# Optimising a minibinder against a DUF6714 family protein from *Burkholderia multivorans*

## The surface covered by the binder

The target was a DUF6714 family protein from *Burkholderia multivorans*. The parent sequence, a 63-residue minibinder, covered a largely helical surface of it. Leu96, Cys97, Ala100 and Lys101 lay on one side, Ser109, Leu112 and Leu120 on another, and Glu121, Ile123, Pro124 and Phe127 between them and Met134, Leu137 and Phe141. A loop carrying Gly142 and Phe143 closed the site. Most of this surface was hydrophobic, with charge at Lys101 and Glu121.

Target sequence: MKIDFSVFDNHFFPSGEPIGYGGGIEPRDVEDFFRRRRRFDVTLGDLNNVYEHDPSACLEFMLPRAFAFFLPAFMQISILDYEEADVISDTVVYRLCDMAKGRADDNLSAVLSSYTHEQLEVIPNFFGNEQNRMETLQSRFGF

Starting binder sequence: DLFDILAVQFNSSPEKLKKEMEDFKKNEGGSAIDFFKKKAKEGKIKDMGHLALIGLLALALDN

The predicted pose of the binder on its target:
């Protein structure tokens, strides 16, 4: 089943809003990498070959608005390259759970409130696309 | 806002859904997760993807 990513425009994250969280080297490298790419210019190949750190960890260094912006690209990567992107897929699930648990102020609410109703369907489609994703979610809170 | 999203899943209003959840917690001593698991069963929501969304939102309400 194909997920409809065309409900997300392919543009750059707004200039003047930060992407990377904090002042360390990895958040700065997140800023540099993602600042130069439109939403769906982010590819597994670039993450493996251009981004100098663990591609699965970059989501942890994104501020909530940037996370919401690039999340569809990571979900697309997870679906299209599922065998090579399984660590990224797991990290997306873990990050969503951490945001729900209040790791930062209203992060899950901020992420999901930025989406239209049509865009919100990316979440159920991501979890419904692969049984392992639902099993990971269930193991964290028994739903 | 979280209730805005949840209300769509249950064809309800945010205010009604919030009241039902608060009444459930008071009367039965459960969590938001407990309430929404029960409500999903009553609404016969079986799609795993939408159950995942409901679960994430309920987790957020409990934290």
């Amino acid at each position: 089943m194909k997920i409809d990513f065309s409900v997300f425009d392919n543009h750059f994250f707004p200039s003047g809003e930060p992407i990377g969280y904090g002042g360390g080297i990895e958040p700065r490298d997140v800023e540099d990498f993602f600042r130069r790419r439109r939403r769906f210019d982010v590819t597994l190949g670039d993450l493996n070959n251009v981004y100098e750190h663990d591609p699965s960890a970059c989501l942890e260094f994104m501020l909530p608005r940037a996370f919401a912006f690039f999340l569809p690209a990571f979900m697309q990567i997870s679906i299209l390259d599922y065998e090579e992107a399984d660590v990224i897929s797991d990290t997306v699930v873990y990050r969503l759970c951490d945001m729900a648990k209040g790791r930062a102020d209203d992060n899950l609410s901020a992420v999901l409130s930025s989406y239209t109703h049509e865009q919100l369907e990316v979440i159920p489609n991501f979890f419904g696309n692969e049984q392992n994703r639902m099993e990971t979610l269930q193991s964290r809170f028994g739903f | 806002d979280l209730f805005d999203i949840l209300a769509v899943q249950f064809n309800s209003s945010p205010e009604k859904l919030k009241k039902e959840m608060e009444d459930f917690k008071k009367n039965e001593g459960g969590s938001a997760i407990d309430f929404f698991k029960k409500k999903a069963k009553e609404g016969k929501i079986k799609d795993m993807g939408h159950l995942a969304l409901i679960g994430l939102l309920a987790l957020a309400l409990d934290n």

Helix 4 of the binder supplied most of the contacts, helped by Leu2 and Ile5 on helix 1 and Lys37 on helix 3. Structures and outcomes alike were computed, from models and interface scores, and none was measured. In each round, replacements were made in the parent sequence, meaning the best design up to that point.

## Helix 4 beside Phe143 and Lys101

The first round tested G55L, on helix 4. It was predicted to bind about as well as the parent sequence, which was kept. Gly55 had made only slight contact with the target's Phe141 and Phe143, whereas Leu55 packed against Phe143. Leu51 and Ile54 lost their own contacts with that residue, and Lys37 lost its hydrogen bond to the backbone of Gly142. The gain was probably offset by these losses.

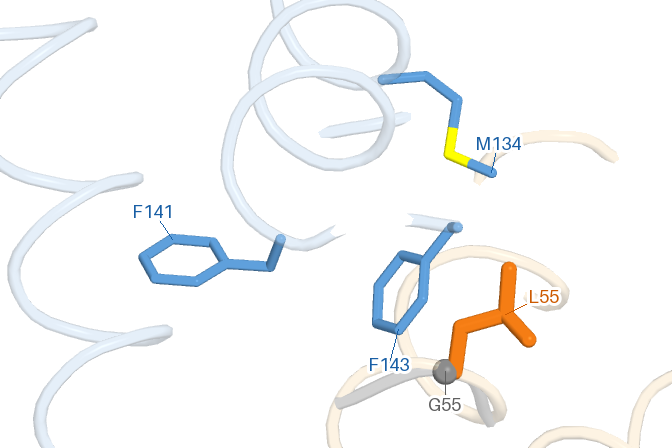
G55L on the binder, with the old side chain in gray, the new one in orange and target residues Met134, Phe141 and Phe143 in blue. Each close-up shows one of several predicted models, with close polar atoms joined by dashes; some don't hold up in repeat predictions, and the text doesn't count them.

L59R, near the end of helix 4, was also level with the parent sequence in the prediction and was not carried forward. Leu59 had packed on the target's Ala100, Lys101 and Phe141. Arg59 kept Ala100 and Phe141 but not Lys101, while the binder's Asn63 gained a hydrogen bond to the backbone of Lys101. The long arginine side chain could apparently still cover part of the hydrophobic patch.

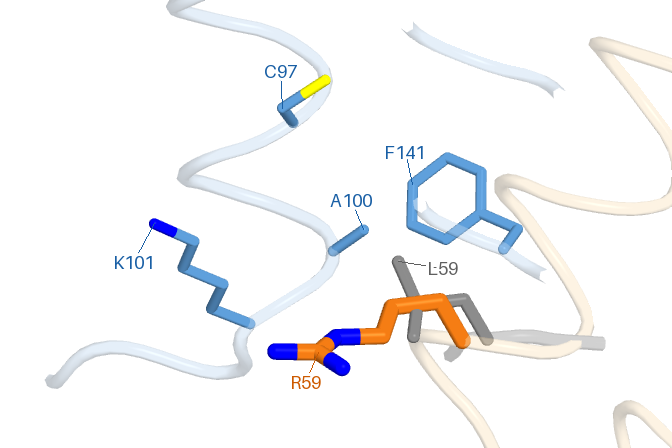
L59R on the binder, with target residues Cys97, Ala100, Lys101 and Phe141.

The following round combined A52E, L59Y and N63E, and was a far poorer predicted binder; the parent sequence stood. Ala52 had packed on the target's Phe127 and Met134, Leu59 on Ala100, Lys101 and Phe141, and Asn63 on Lys101. The variant could not be placed reliably, so its new contacts are unknown. A negative charge facing Phe127 and Met134 may have contributed, but the three replacements were not separated.

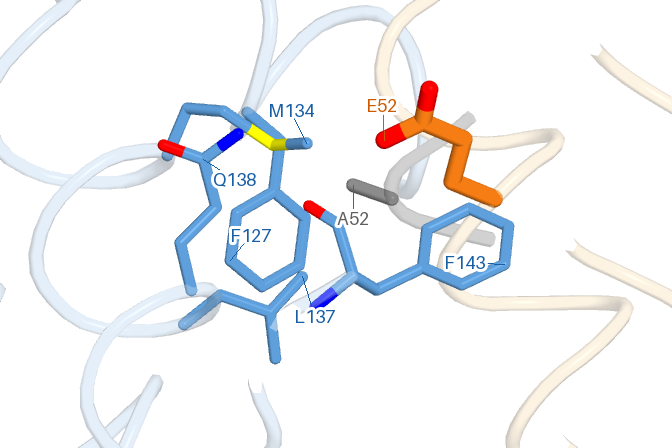
A52E laid onto the earlier design's pose, with target residues Phe127, Met134, Leu137, Gln138 and Phe143.

L51M, A52K and A60L were then made together. This variant, too, came out far behind in the prediction and was dropped. In the parent sequence, Leu51 touched the target's Phe143, Ala52 touched Phe127 and Met134, and Ala60 touched Ala100. Again no dependable placement was obtained. Lysine would have brought charge to the hydrophobic surroundings of position 52, a plausible but unisolated cause.

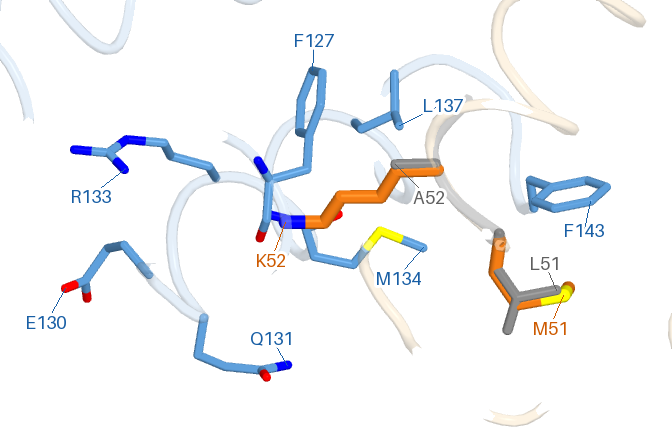
A52K and L51M laid onto the earlier design's pose, with target residues including Phe127, Met134, Leu137 and Phe143.

## Helix 1 and the middle of helix 4

V8W on helix 1 was joined by A52F and G55L on helix 4. The triple variant was a better predicted binder, and all three replacements entered the parent sequence. Val8 had only grazed the target's His117; Trp8 packed on His117, Leu120 and Glu121. Phe52 covered Leu96, Phe127, Leu137 and Phe141, although Ala52's contact with Met134 was lost, and Leu55 packed on Phe141 and Phe143. The larger hydrophobic side chains probably helped as a group, but the round did not show which mattered.

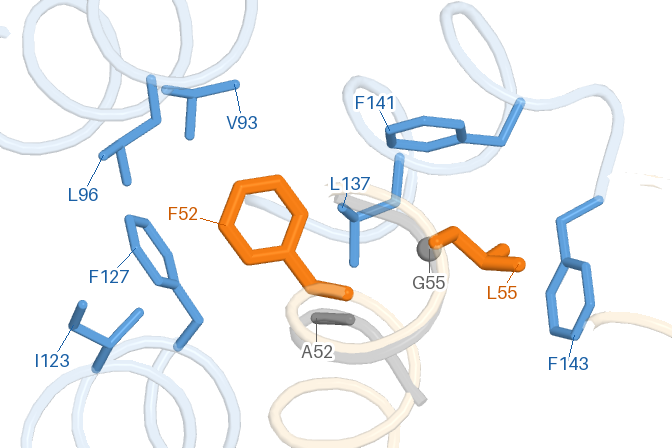
A52F and G55L on the binder, with target residues including Leu96, Phe127, Leu137, Phe141 and Phe143.

L59R was tried again in this new background. Here it was a poorer predicted binder, and Leu59 was retained. Leu59 had packed on the target's Ala100, Lys101 and Phe141. Arg59 formed a hydrogen bond to the backbone of Ala100 and packed on Ala100, Lys101 and Leu108, but gave up Phe141. Its positive charge now lay against that of Lys101, which may have outweighed the new bond.

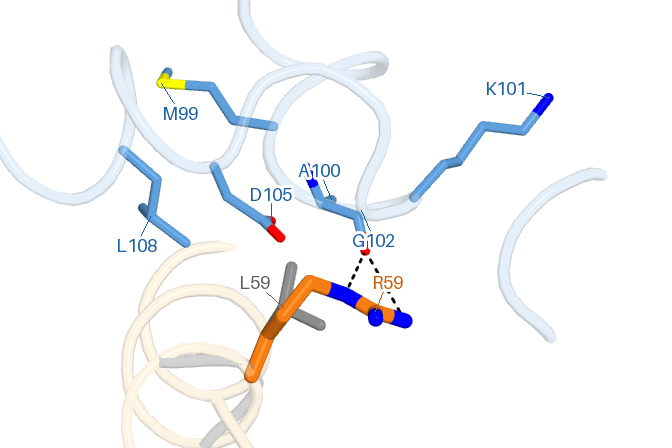
L59R, with the old binder laid onto the new pose, and target residues including Ala100, Lys101, Asp105 and Leu108.

A60M, one residue further along helix 4, came out behind in the prediction and was not kept. Ala60 had packed on the target's Ala100 alone; Met60 also reached Leu108 and Leu112. Meanwhile, Met48 and Leu51 lost their contacts with Phe143, and Phe52 lost Leu96. The longer side chain may have been too large to fit without disturbing its neighbours.

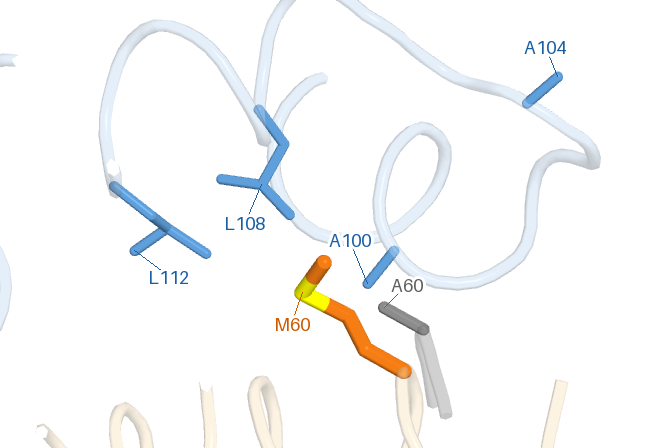
A60M on the binder, with target residues Ala100, Ala104, Leu108 and Leu112.

L53R placed an arginine in the middle of helix 4. The result was a far poorer predicted binder, and the parent sequence was unchanged. Leu53 had packed on the target's Leu120 and Pro124. With Arg53 no trustworthy arrangement emerged, so its contacts cannot be described. A positive charge was probably ill suited to this hydrophobic spot.

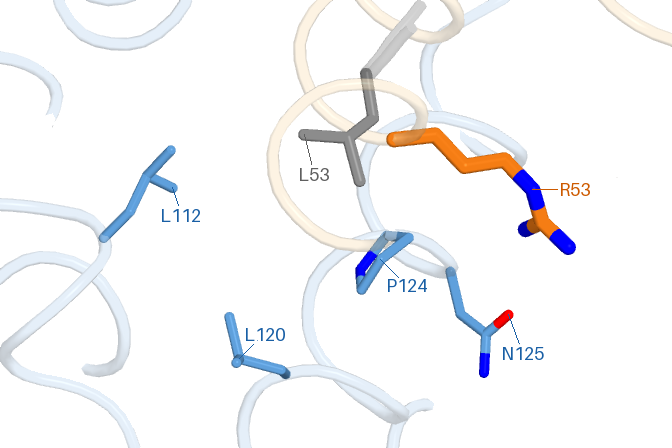
L53R on the binder, with target residues Leu112, Leu120, Pro124 and Asn125.

F52G removed the aromatic ring acquired at position 52. The prediction barely moved, and Phe52 stayed. Phe52 had packed on the target's Leu96, Phe127, Leu137 and Phe141, while Gly52 made only faint contact with Phe127, Met134 and Leu137. Ile33 gained Phe143 and Leu56 gained Phe127, but Gln9 lost its hydrogen bond to Glu121. The contacts do not fully explain why so large a loss of side chain cost so little.

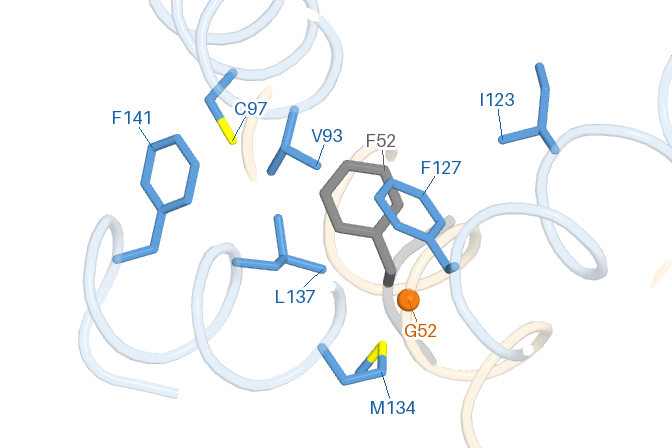
F52G on the binder, with target residues including Cys97, Phe127, Met134, Leu137 and Phe141.

## The Pro124 patch and the end of helix 4

L53F exchanged one hydrophobic side chain for another. It came out far ahead in the prediction, and Phe53 joined the parent sequence. Leu53 had packed on the target's Leu120 and Pro124; Phe53 kept Pro124, gave up Leu120 and added Ile123 and Phe127. Met48 and Leu51 lost Phe143, though Ile33 gained it. As the only replacement made, L53F accounted for the change, probably because its broad aromatic ring suited this hydrophobic patch.

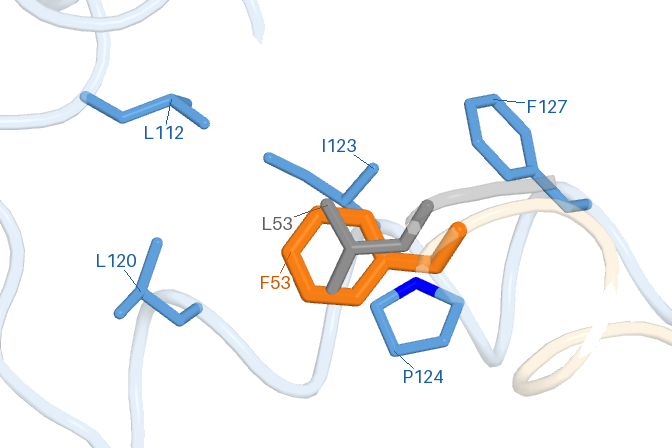
L53F on the binder, with target residues Leu112, Leu120, Ile123, Pro124 and Phe127.

F53Q, L57M and L59F were introduced together, giving a far poorer predicted binder that was discarded. Phe53 had packed on the target's Ile123, Pro124 and Phe127, Leu57 on Leu108, and Leu59 on Ala100, Lys101 and Phe143. In the variant, Gln53 met Leu112, Met57 only brushed Ala100, and Phe59 packed on Val93, Leu96, Cys97 and Phe127. The binder had shifted to a different pose. Losing a hydrophobic anchor to polar glutamine may have contributed, but the effects were not separated.

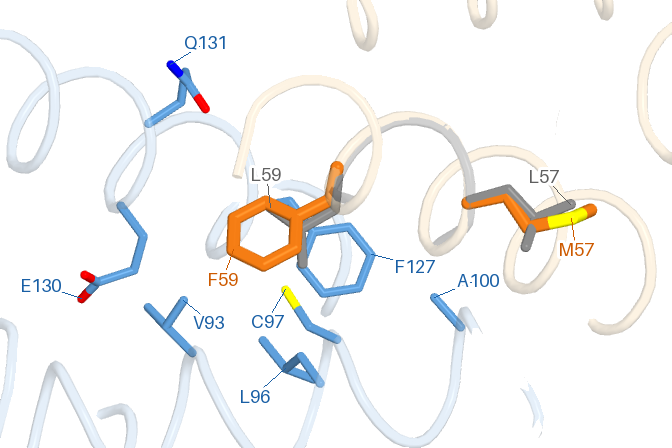
L59F and L57M, with the old binder laid onto the new pose, and target residues including Leu96, Cys97, Ala100 and Phe127.

I33L on helix 3 was combined with L56R and A60M on helix 4. The combination fell far behind in the prediction, leaving the parent sequence in place. Ile33 had packed on the target's Phe143 and Ala60 on Ala100, while Leu56 touched Leu96, Cys97, Ala100, Leu108, Phe127 and Phe143. The model gave no reliable placement for the variant. Arginine among so many hydrophobic neighbours was a likely, though unproven, contributor.

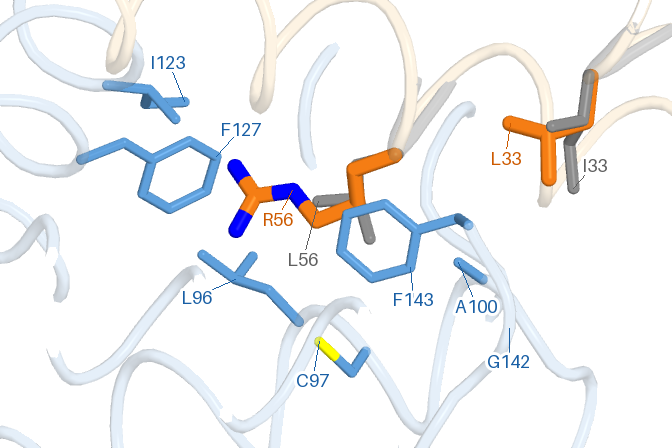
L56R and I33L laid onto the earlier design's pose, with target residues including Leu96, Cys97, Phe127 and Phe143.

A60V, a smaller enlargement at position 60, was a poorer predicted binder, and Ala60 remained. Val60 kept the contact with the target's Ala100 and added Leu108. Elsewhere, Trp8 lost a hydrogen bond to His117 and Phe52 lost Glu135. Even modest extra bulk seemed unwelcome here.

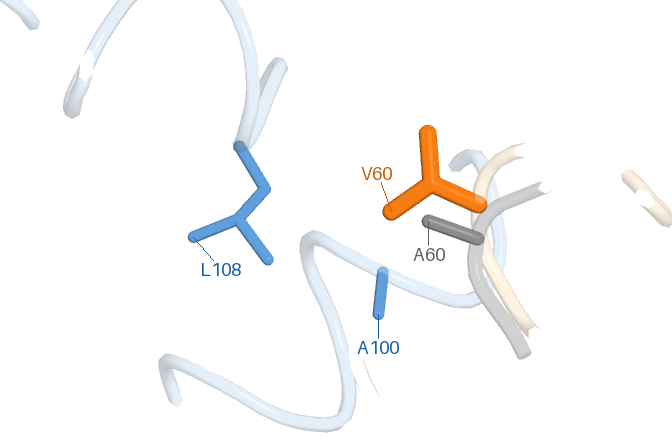
A60V on the binder, with target residues Ala100 and Leu108.

## The Glu121 edge and the hydrophobic centre

H50W replaced a polar aromatic residue on helix 4 with a larger one. It came out behind in the prediction, so His50 was kept. His50 had formed a hydrogen bond to the target's Glu121 and packed on Glu121 and Pro124. Trp50 preserved the packing but not the bond, and Gln9 also lost its hydrogen bond to Glu121. The lost polar contacts with this acidic residue probably mattered more than added size.

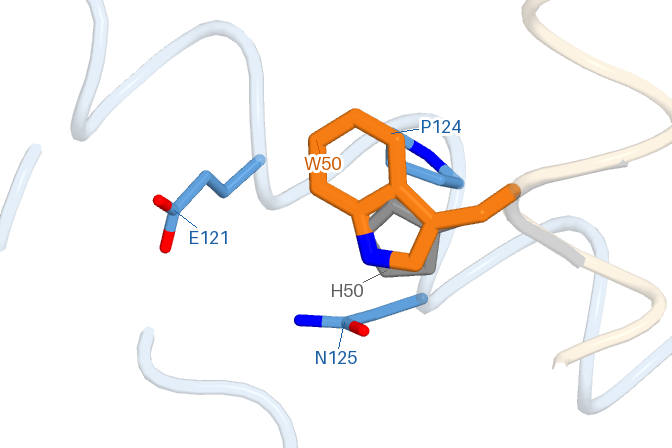
H50W on the binder, with target residues Glu121, Pro124 and Asn125.

G49V, L55F and L56V altered three positions on helix 4. Together they made a far poorer predicted binder and were not adopted. Gly49 had lightly touched the target's Pro124, Phe127 and Gly128, Leu55 had packed on Phe143, and Leu56 had reached the six residues listed above. No clear placement was recovered. Shortening Leu56 may have weakened the centre, but no replacement was tested alone.

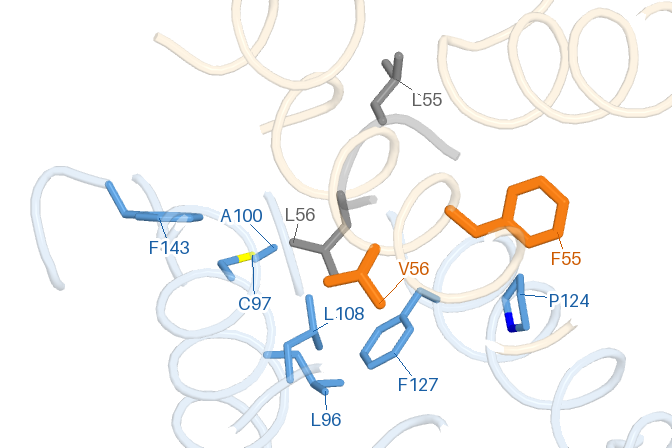
L56V and L55F on the binder, with target residues including Leu96, Ala100, Phe127 and Phe143.

I5D on helix 1 was made with F52Y and L59V on helix 4. The variant was far behind in the prediction, and the parent sequence was retained. Ile5 had packed on the target's Leu112 and Leu120, Phe52 on Phe127, Gln131, Met134, Glu135 and Gln138, and Leu59 on Ala100, Lys101 and Phe143. The new contacts could not be resolved. A negative charge between two leucines was a plausible cause, though the other replacements may have contributed.

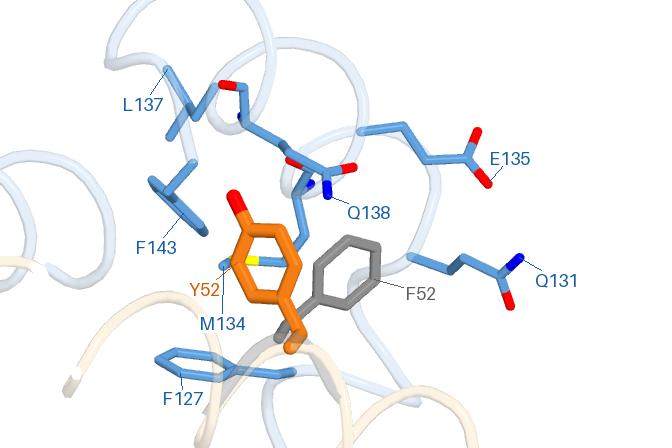
F52Y laid onto the earlier design's pose, with target residues including Phe127, Met134, Glu135 and Gln138.

## The resulting interface and what the target favoured

The best design carried V8W, A52F, L53F and G55L, and was a far better predicted binder than the starting sequence.

Final binder sequence: DLFDILAWQFNSSPEKLKKEMEDFKKNEGGSAIDFFKKKAKEGKIKDMGHLFFILLLALALDN

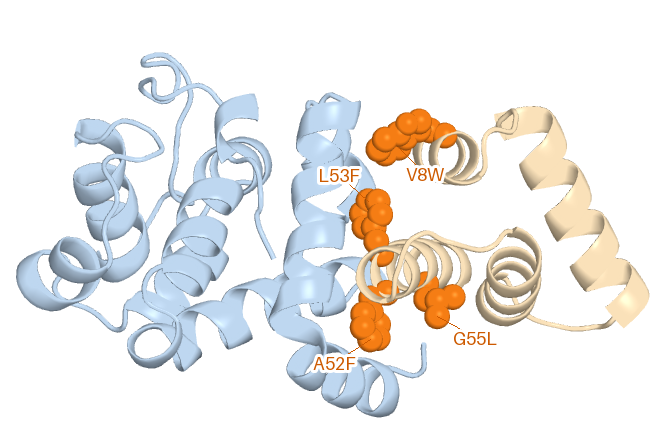
The whole final complex, with the target in pale blue, the binder in pale orange and the side chains that differ from the start as orange spheres.

The predictions favoured a hydrophobic helix 4 with a polar edge. Position 53 gave the clearest lesson: phenylalanine, set against Ile123, Pro124 and Phe127, was preferred to leucine, and arginine was strongly disfavoured. Position 56 sat at the centre of the hydrophobic surface and appeared to want leucine, although its alternatives were tested only in combinations. The same caution applied to Ile5, facing Leu112 and Leu120.

Position 60, against Ala100, favoured small alanine; valine and methionine were each poorer alone. At position 59, leucine was the safer choice near Lys101, since arginine was neutral in one background and unfavourable in another. At position 50, histidine was preferred for its hydrogen bond to Glu121.

Trp8, Phe52 and Leu55 improved the prediction together, but their shares remained uncertain: G55L alone changed little in the starting sequence, as did removing the ring of Phe52 later. Charged residues at position 52 appeared only in combinations that fared badly. Overall, the predictions favoured broad hydrophobic side chains against Ile123, Pro124 and Phe127, a small residue at Ala100 and a polar partner for Glu121, and they advised against placing charge in the hydrophobic centre.